Student: The target is a Nitrososphaerota response regulator with CheY-like receiver, AAA-type ATPase and DNA-binding domains, possibly just one domain of it: MVVDDEPDVVFTIKKVLESDGFEVDAFYDSDLALKRFKGGLYDLLILDVRMPVMNGFELYAKLQDIDDKIKVIFMSALSDLEEYEMAGKEEDPRRRKRHFIQKPVGNKDLIERVNTLLSF

The starting nanobody, numbered sequentially, is: QVQLVESGGGLVQAGDSLRLSCAASGRTDDIDALGWFRQAPGKERERVASIYIEYGLEDYADSVKGRFTISRDNAKRTLYLQMNTLKPEDTAVYYCAALDSRFRIYWGQGTQVTVSS

Tutor: All structures and binding outcomes here are computed, and none has been checked by experiment.

Student: The binder's L99, in CDR3, rests against the target's F120. Would L99V change binding?

Tutor: Yes, predicted binding is far weaker, and no reliable pose emerges. The shorter, beta-branched valine may fit that ring poorly. The starting design remains our template.

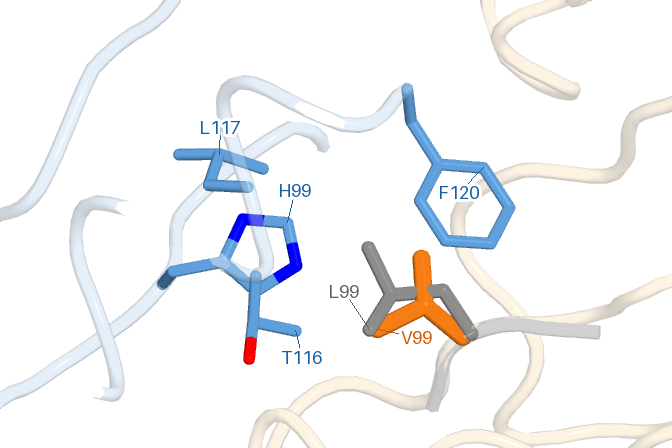
L99V near target H99, T116, L117 and F120, with the old side chain gray, the new one orange and target residues blue. Dashes in these pictures mark polar contacts in a single prediction; the text goes by what most predictions agree on, which may be fewer bonds.

Student: I31, in CDR1, has no consistent target contact. Is binding impaired by I31R?

Tutor: Yes, in the model. Arginine makes no lasting contact either, so the contacts don't explain the loss.

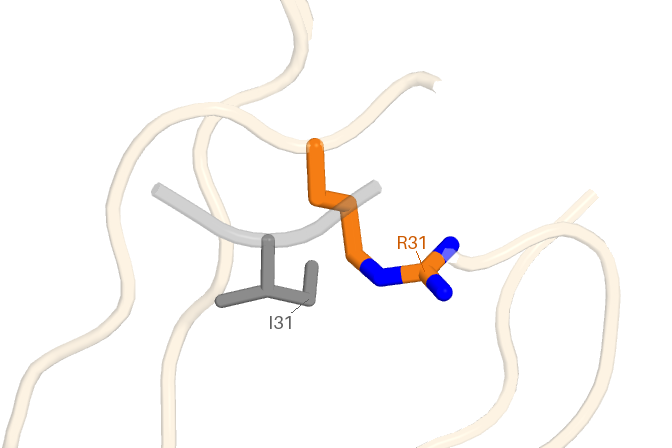
I31R, with no target residue close enough to draw.

Student: A97, in CDR3, touches the target's F120. Is A97T a gain-of-affinity substitution?

Tutor: No, it reduces predicted affinity. Threonine still meets F120, but probably brings unwelcome bulk and polarity to a snug hydrophobic spot.

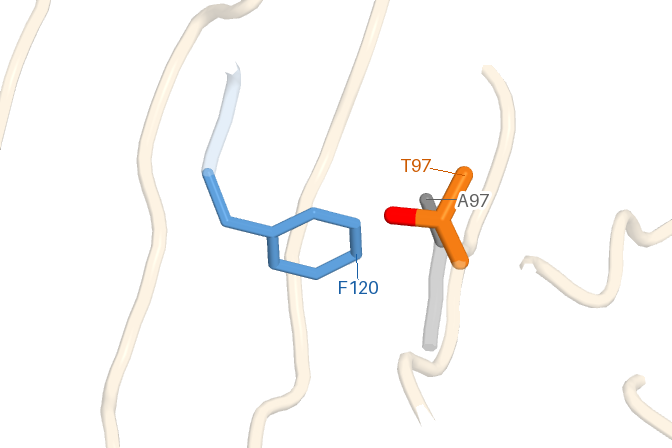
A97T beside target F120.

Student: G35, in CDR1, grazes the target's F120, and the backbone of CDR3's D100 hydrogen-bonds to the target's H99. Would G35Y/D100Q alter binding?

Tutor: Yes, it is predicted to be far weaker, with no trustworthy pose. Tyrosine could crowd F120, though this pair can't separate the two effects.

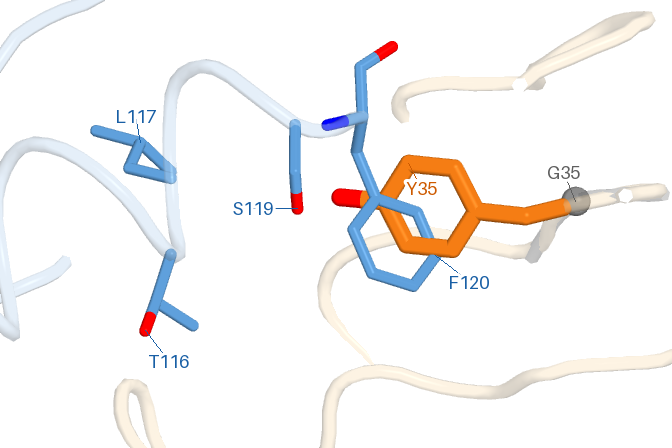
G35Y laid onto the template's pose, near target T116, L117, S119 and F120.

Student: Y55, in CDR2, hydrogen-bonds to target Y60 and touches R94. F103, in CDR3, lies against target I73, H99, I101 and R113. Does Y55W/F103H impair binding?

Tutor: Yes, severely, by prediction, and the placement becomes uncertain. The larger tryptophan, the more polar histidine or both could be responsible.

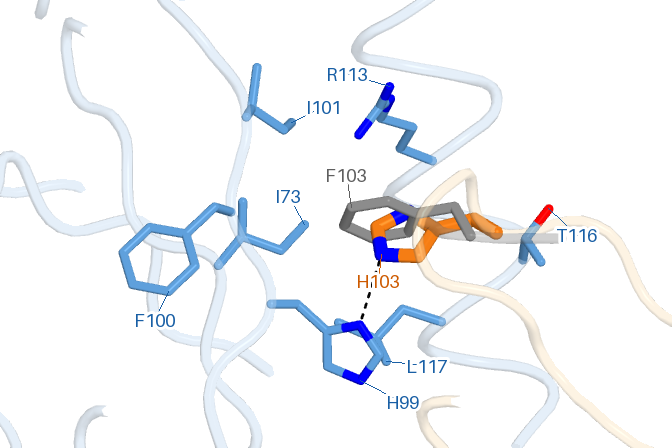
F103H among target I73, H99, I101 and R113.

Student: S50, in CDR2, touches the target's F120 and hydrogen-bonds to its backbone. Does S50I gain affinity?

Tutor: No, computed affinity falls. Isoleucine keeps the touch but cannot make the bond, and the binder's Y52 loses target K71 and L117. A new salt bridge from binder D59 to target K69 apparently doesn't compensate.

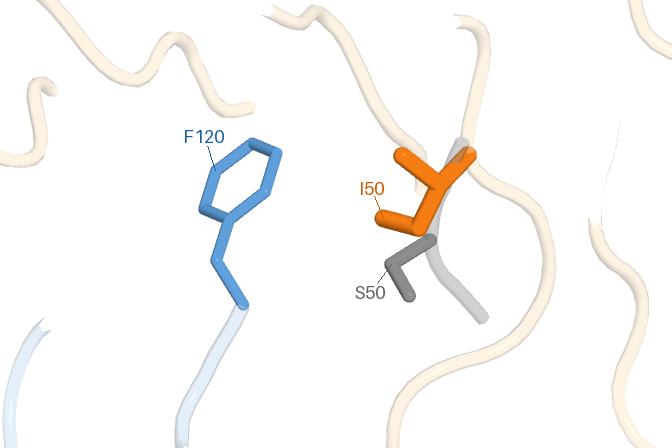
S50I beside target F120.

Student: In CDR1, D29's backbone hydrogen-bonds to the target's K97, which CDR2's E54 also touches. Would D29E/E54D bind any differently?

Tutor: No, essentially no differently in the prediction. E29 loses the bond, while D54 stays against K97 and the binder's Y55 joins it. These changes may offset each other, and both charges are conserved. The template stays.

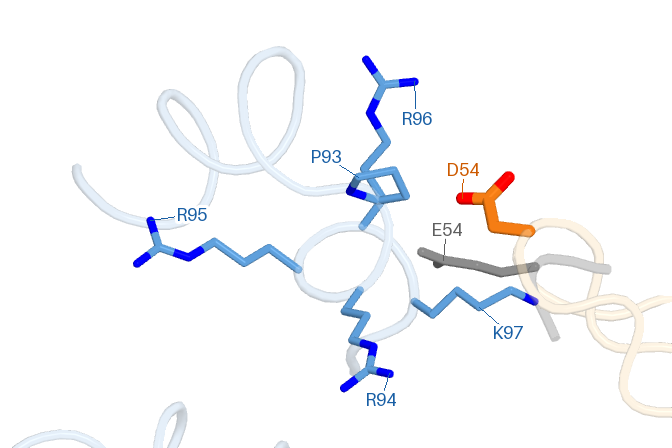
E54D near target R94, R96 and K97.

Student: With E54 against the target's K97 and CDR3's A98 just brushing its F120, is binding impaired by E54K/A98F?

Tutor: Yes, predicted binding drops, and no dependable pose remains. Lysine might be repelled by this basic stretch of the target, or phenylalanine might be too large.

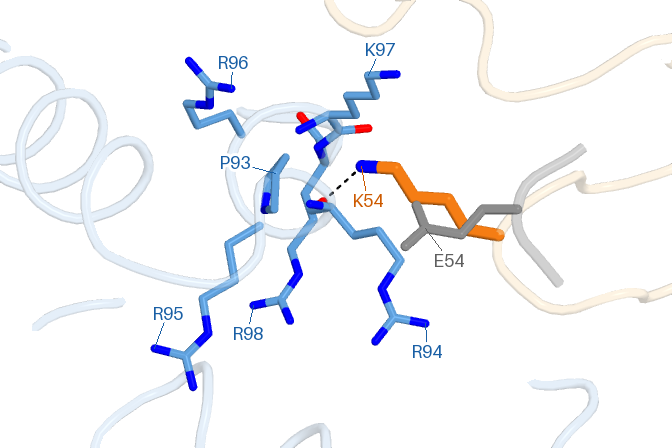
E54K near target R94, R95, R96, K97 and R98.

Student: Back to S50 and its bond to the target's F120. Is S50G a gain?

Tutor: No, modelled affinity is reduced. Glycine has no steady target contact. Both it and isoleucine lack serine's hydroxyl, which suggests the hydrogen bond matters.

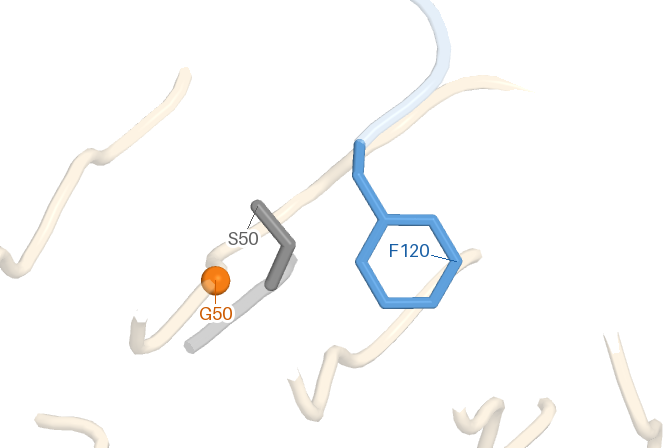
S50G beside target F120.

Student: G35 and A97 both border the target's F120. Would G35S/A97E change binding?

Tutor: Yes, expected binding is far weaker, without a credible pose. Burying a charge against the ring is probably costly, but the serine may contribute too.

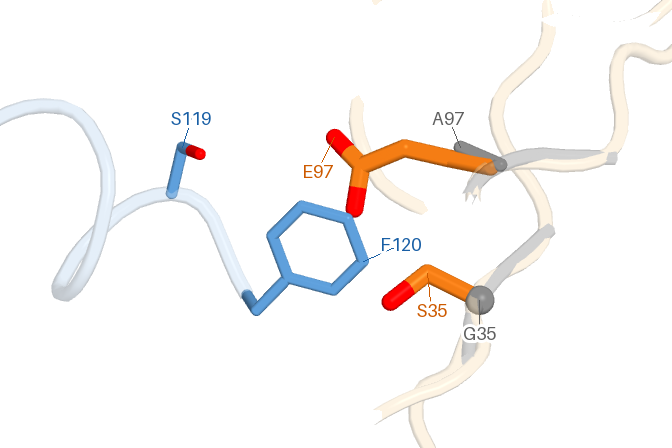
G35S/A97E laid onto the template's pose, near target S119 and F120.

Student: D32, in CDR1, touches target K97 and hydrogen-bonds to H99. L57, in CDR2, touches target K69. Is binding impaired by D32N/L57F?

Tutor: Not at all; the prediction has it enhanced, so this becomes the template. N32 bonds to K97's backbone and still meets H99, while F57 reaches both K69 and I70. The binder's Y52 trades target L117 for hydrogen bonds to K71 and F120's backbone. Asparagine's donor group or the ring's broader surface could be helping.

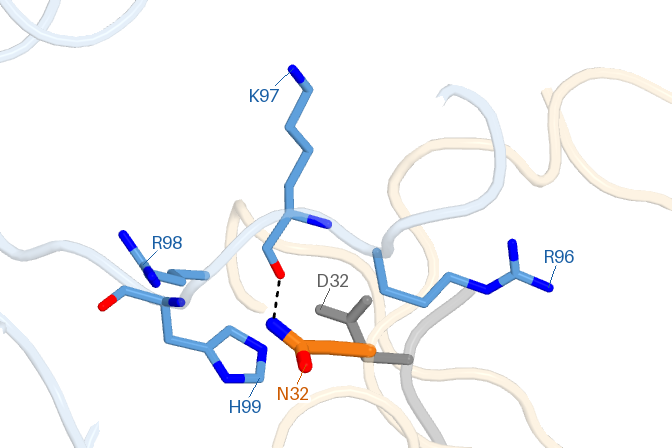
D32N near target R96, K97, R98 and H99.

Student: The binder's L99 now contacts target H99, L117 and F120. Does L99N improve affinity?

Tutor: No, it lowers predicted affinity. Asparagine hydrogen-bonds to H99 and keeps F120 but loses L117. Together with valine, this suggests the site needs both leucine's shape and its hydrophobicity.

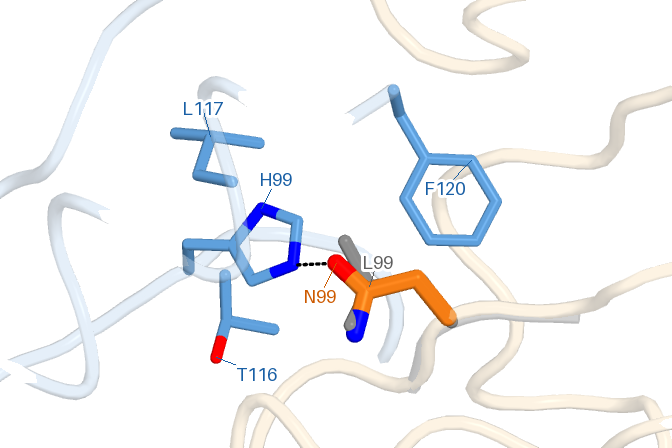
L99N among target H99, T116, L117 and F120.

Student: Y55 now lies against target K71 and V72, bonding to V72's backbone and to H99. Would Y55N bind differently?

Tutor: Yes, more strongly in the model, and we carry it forward. N55 hydrogen-bonds to the backbone of target D68 and I70, and a short amide plausibly suits that loop. The binder's D29 also gains a salt bridge to target R96, although Y52 loses its two recently gained hydrogen bonds.

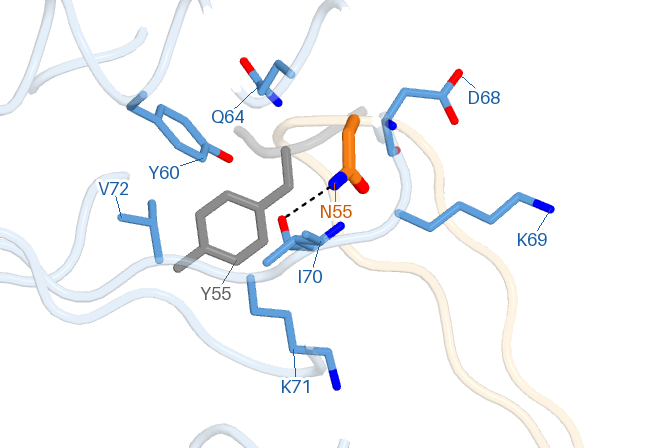
Y55N near target D68, K69, I70, K71 and V72.

Student: F57 rests on the target's K69. Is binding impaired by F57Y?

Tutor: No, predicted binding is preserved. Tyrosine makes the same contact, and its hydroxyl seems to add nothing. The template keeps phenylalanine.

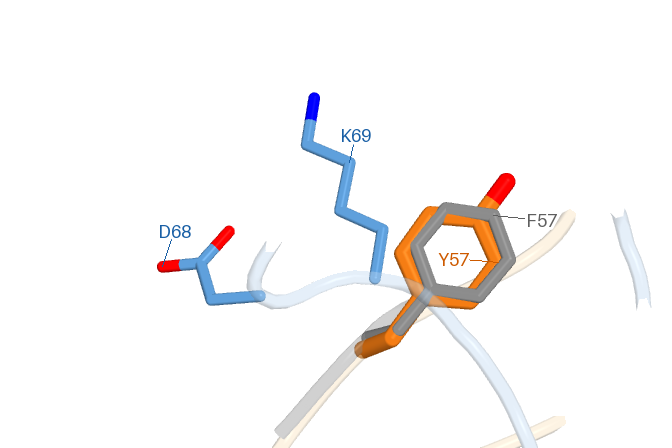
F57Y beside target D68 and K69.

Student: G35 still only skims the target's F120. Is G35R a gain-of-affinity substitution?

Tutor: No, computed affinity plunges, and no convincing pose is found. Here the position changes alone. Tyrosine and serine also appeared in much weaker candidates, so glycine probably leaves room that F120 needs.

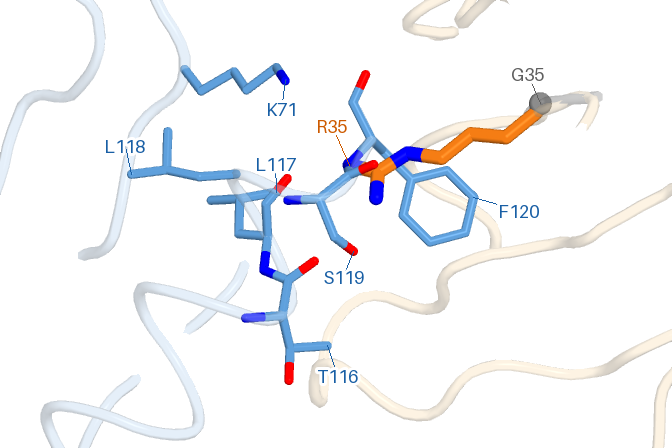
G35R laid onto the template's pose, near target K71, L117, S119 and F120.

Student: N32 touches target K97 and H99 and bonds to K97's backbone. Would N32S change binding?

Tutor: Yes, predicted binding is stronger, making this the template. Serine hydrogen-bonds to H99, while the backbones of binder T28 and D29 bond to K97, and binder I53 touches it. The smaller side chain may let CDR1 settle closer, although the binder's D100 loses its bond to H99.

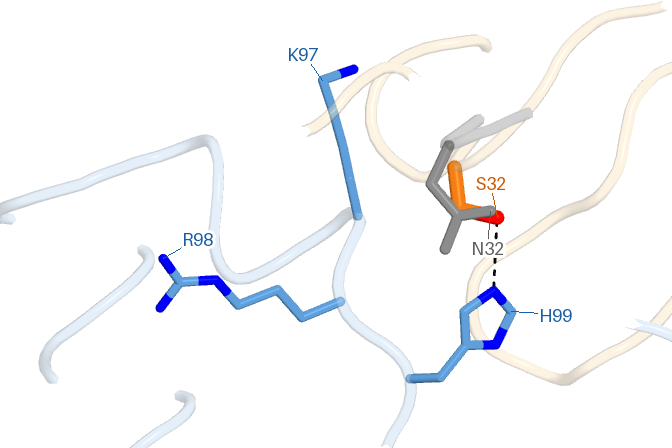
N32S near target K97, R98 and H99.

Student: S50 still touches the target's F120 and bonds to its backbone. Does S50Y impair binding?

Tutor: Yes, according to the model. Tyrosine contacts target K71 and F120 but loses the bond, presumably because its hydroxyl sits too far out. The binder's Y52 also loses a bond to target V72's backbone.

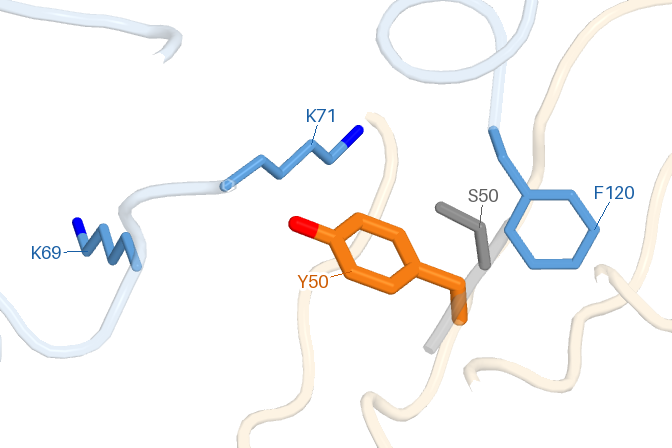
S50Y near target K69, K71 and F120.

Student: F103 lies against target I73, H99, I101 and R113. Does F103N gain affinity?

Tutor: No, predicted affinity is about unchanged, so the template stays. Asparagine touches only R113 and T116, but the backbones of binder D100 and S101 gain bonds to target H99 and R113, respectively. CDR3 may adjust enough to make up for the missing ring.

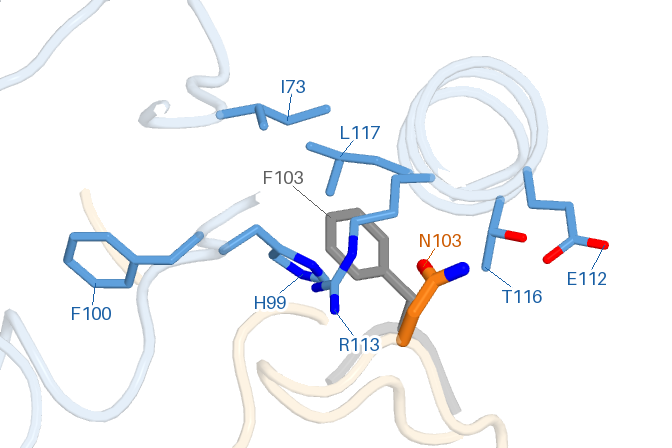
F103N near target I73, H99, R113 and T116.

Student: Which design is best overall?

Tutor: The one carrying D32S/Y55N/L57F, predicted to bind far better than the start, with a confidently modelled interface: QVQLVESGGGLVQAGDSLRLSCAASGRTDDISALGWFRQAPGKERERVASIYIENGFEDYADSVKGRFTISRDNAKRTLYLQMNTLKPEDTAVYYCAALDSRFRIYWGQGTQVTVSS

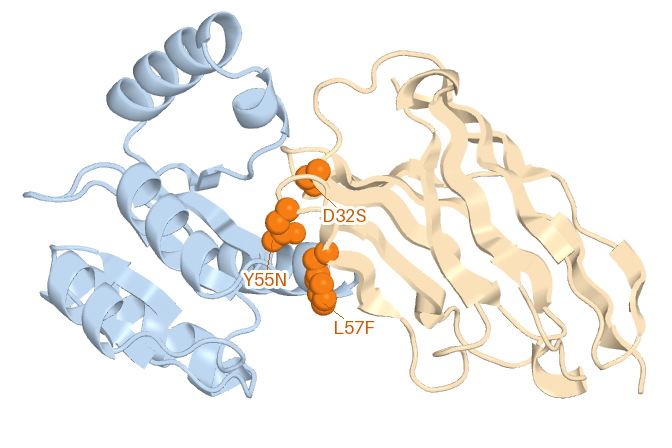
The final complex, with the target pale blue, the binder pale orange and side chains that differ from the start as orange spheres.

Student: What does this target want from a binder?

Tutor: The predictions favor a close-fitting pocket for the target's F120, lined by binder A33, F37, R47, S50, A97, L99 and I105. They prefer glycine at 35, alanine at 97, leucine at 99, and serine at 50 to bond with F120's backbone.

Around that pocket, they favor short polar side chains: serine at 32 for the target's H99, and asparagine at 55 for the backbone of its D68 and I70. Either phenylalanine or tyrosine at 57 suits target K69. Acidic binder residues at 29 and 54 pair with target R96 and R98, while position 103 tolerates asparagine in place of its ring.

The models argue against adding bulk or charge around F120, giving up serine's hydrogen bond to it, or placing arginine at 31, even though that position makes no steady contact.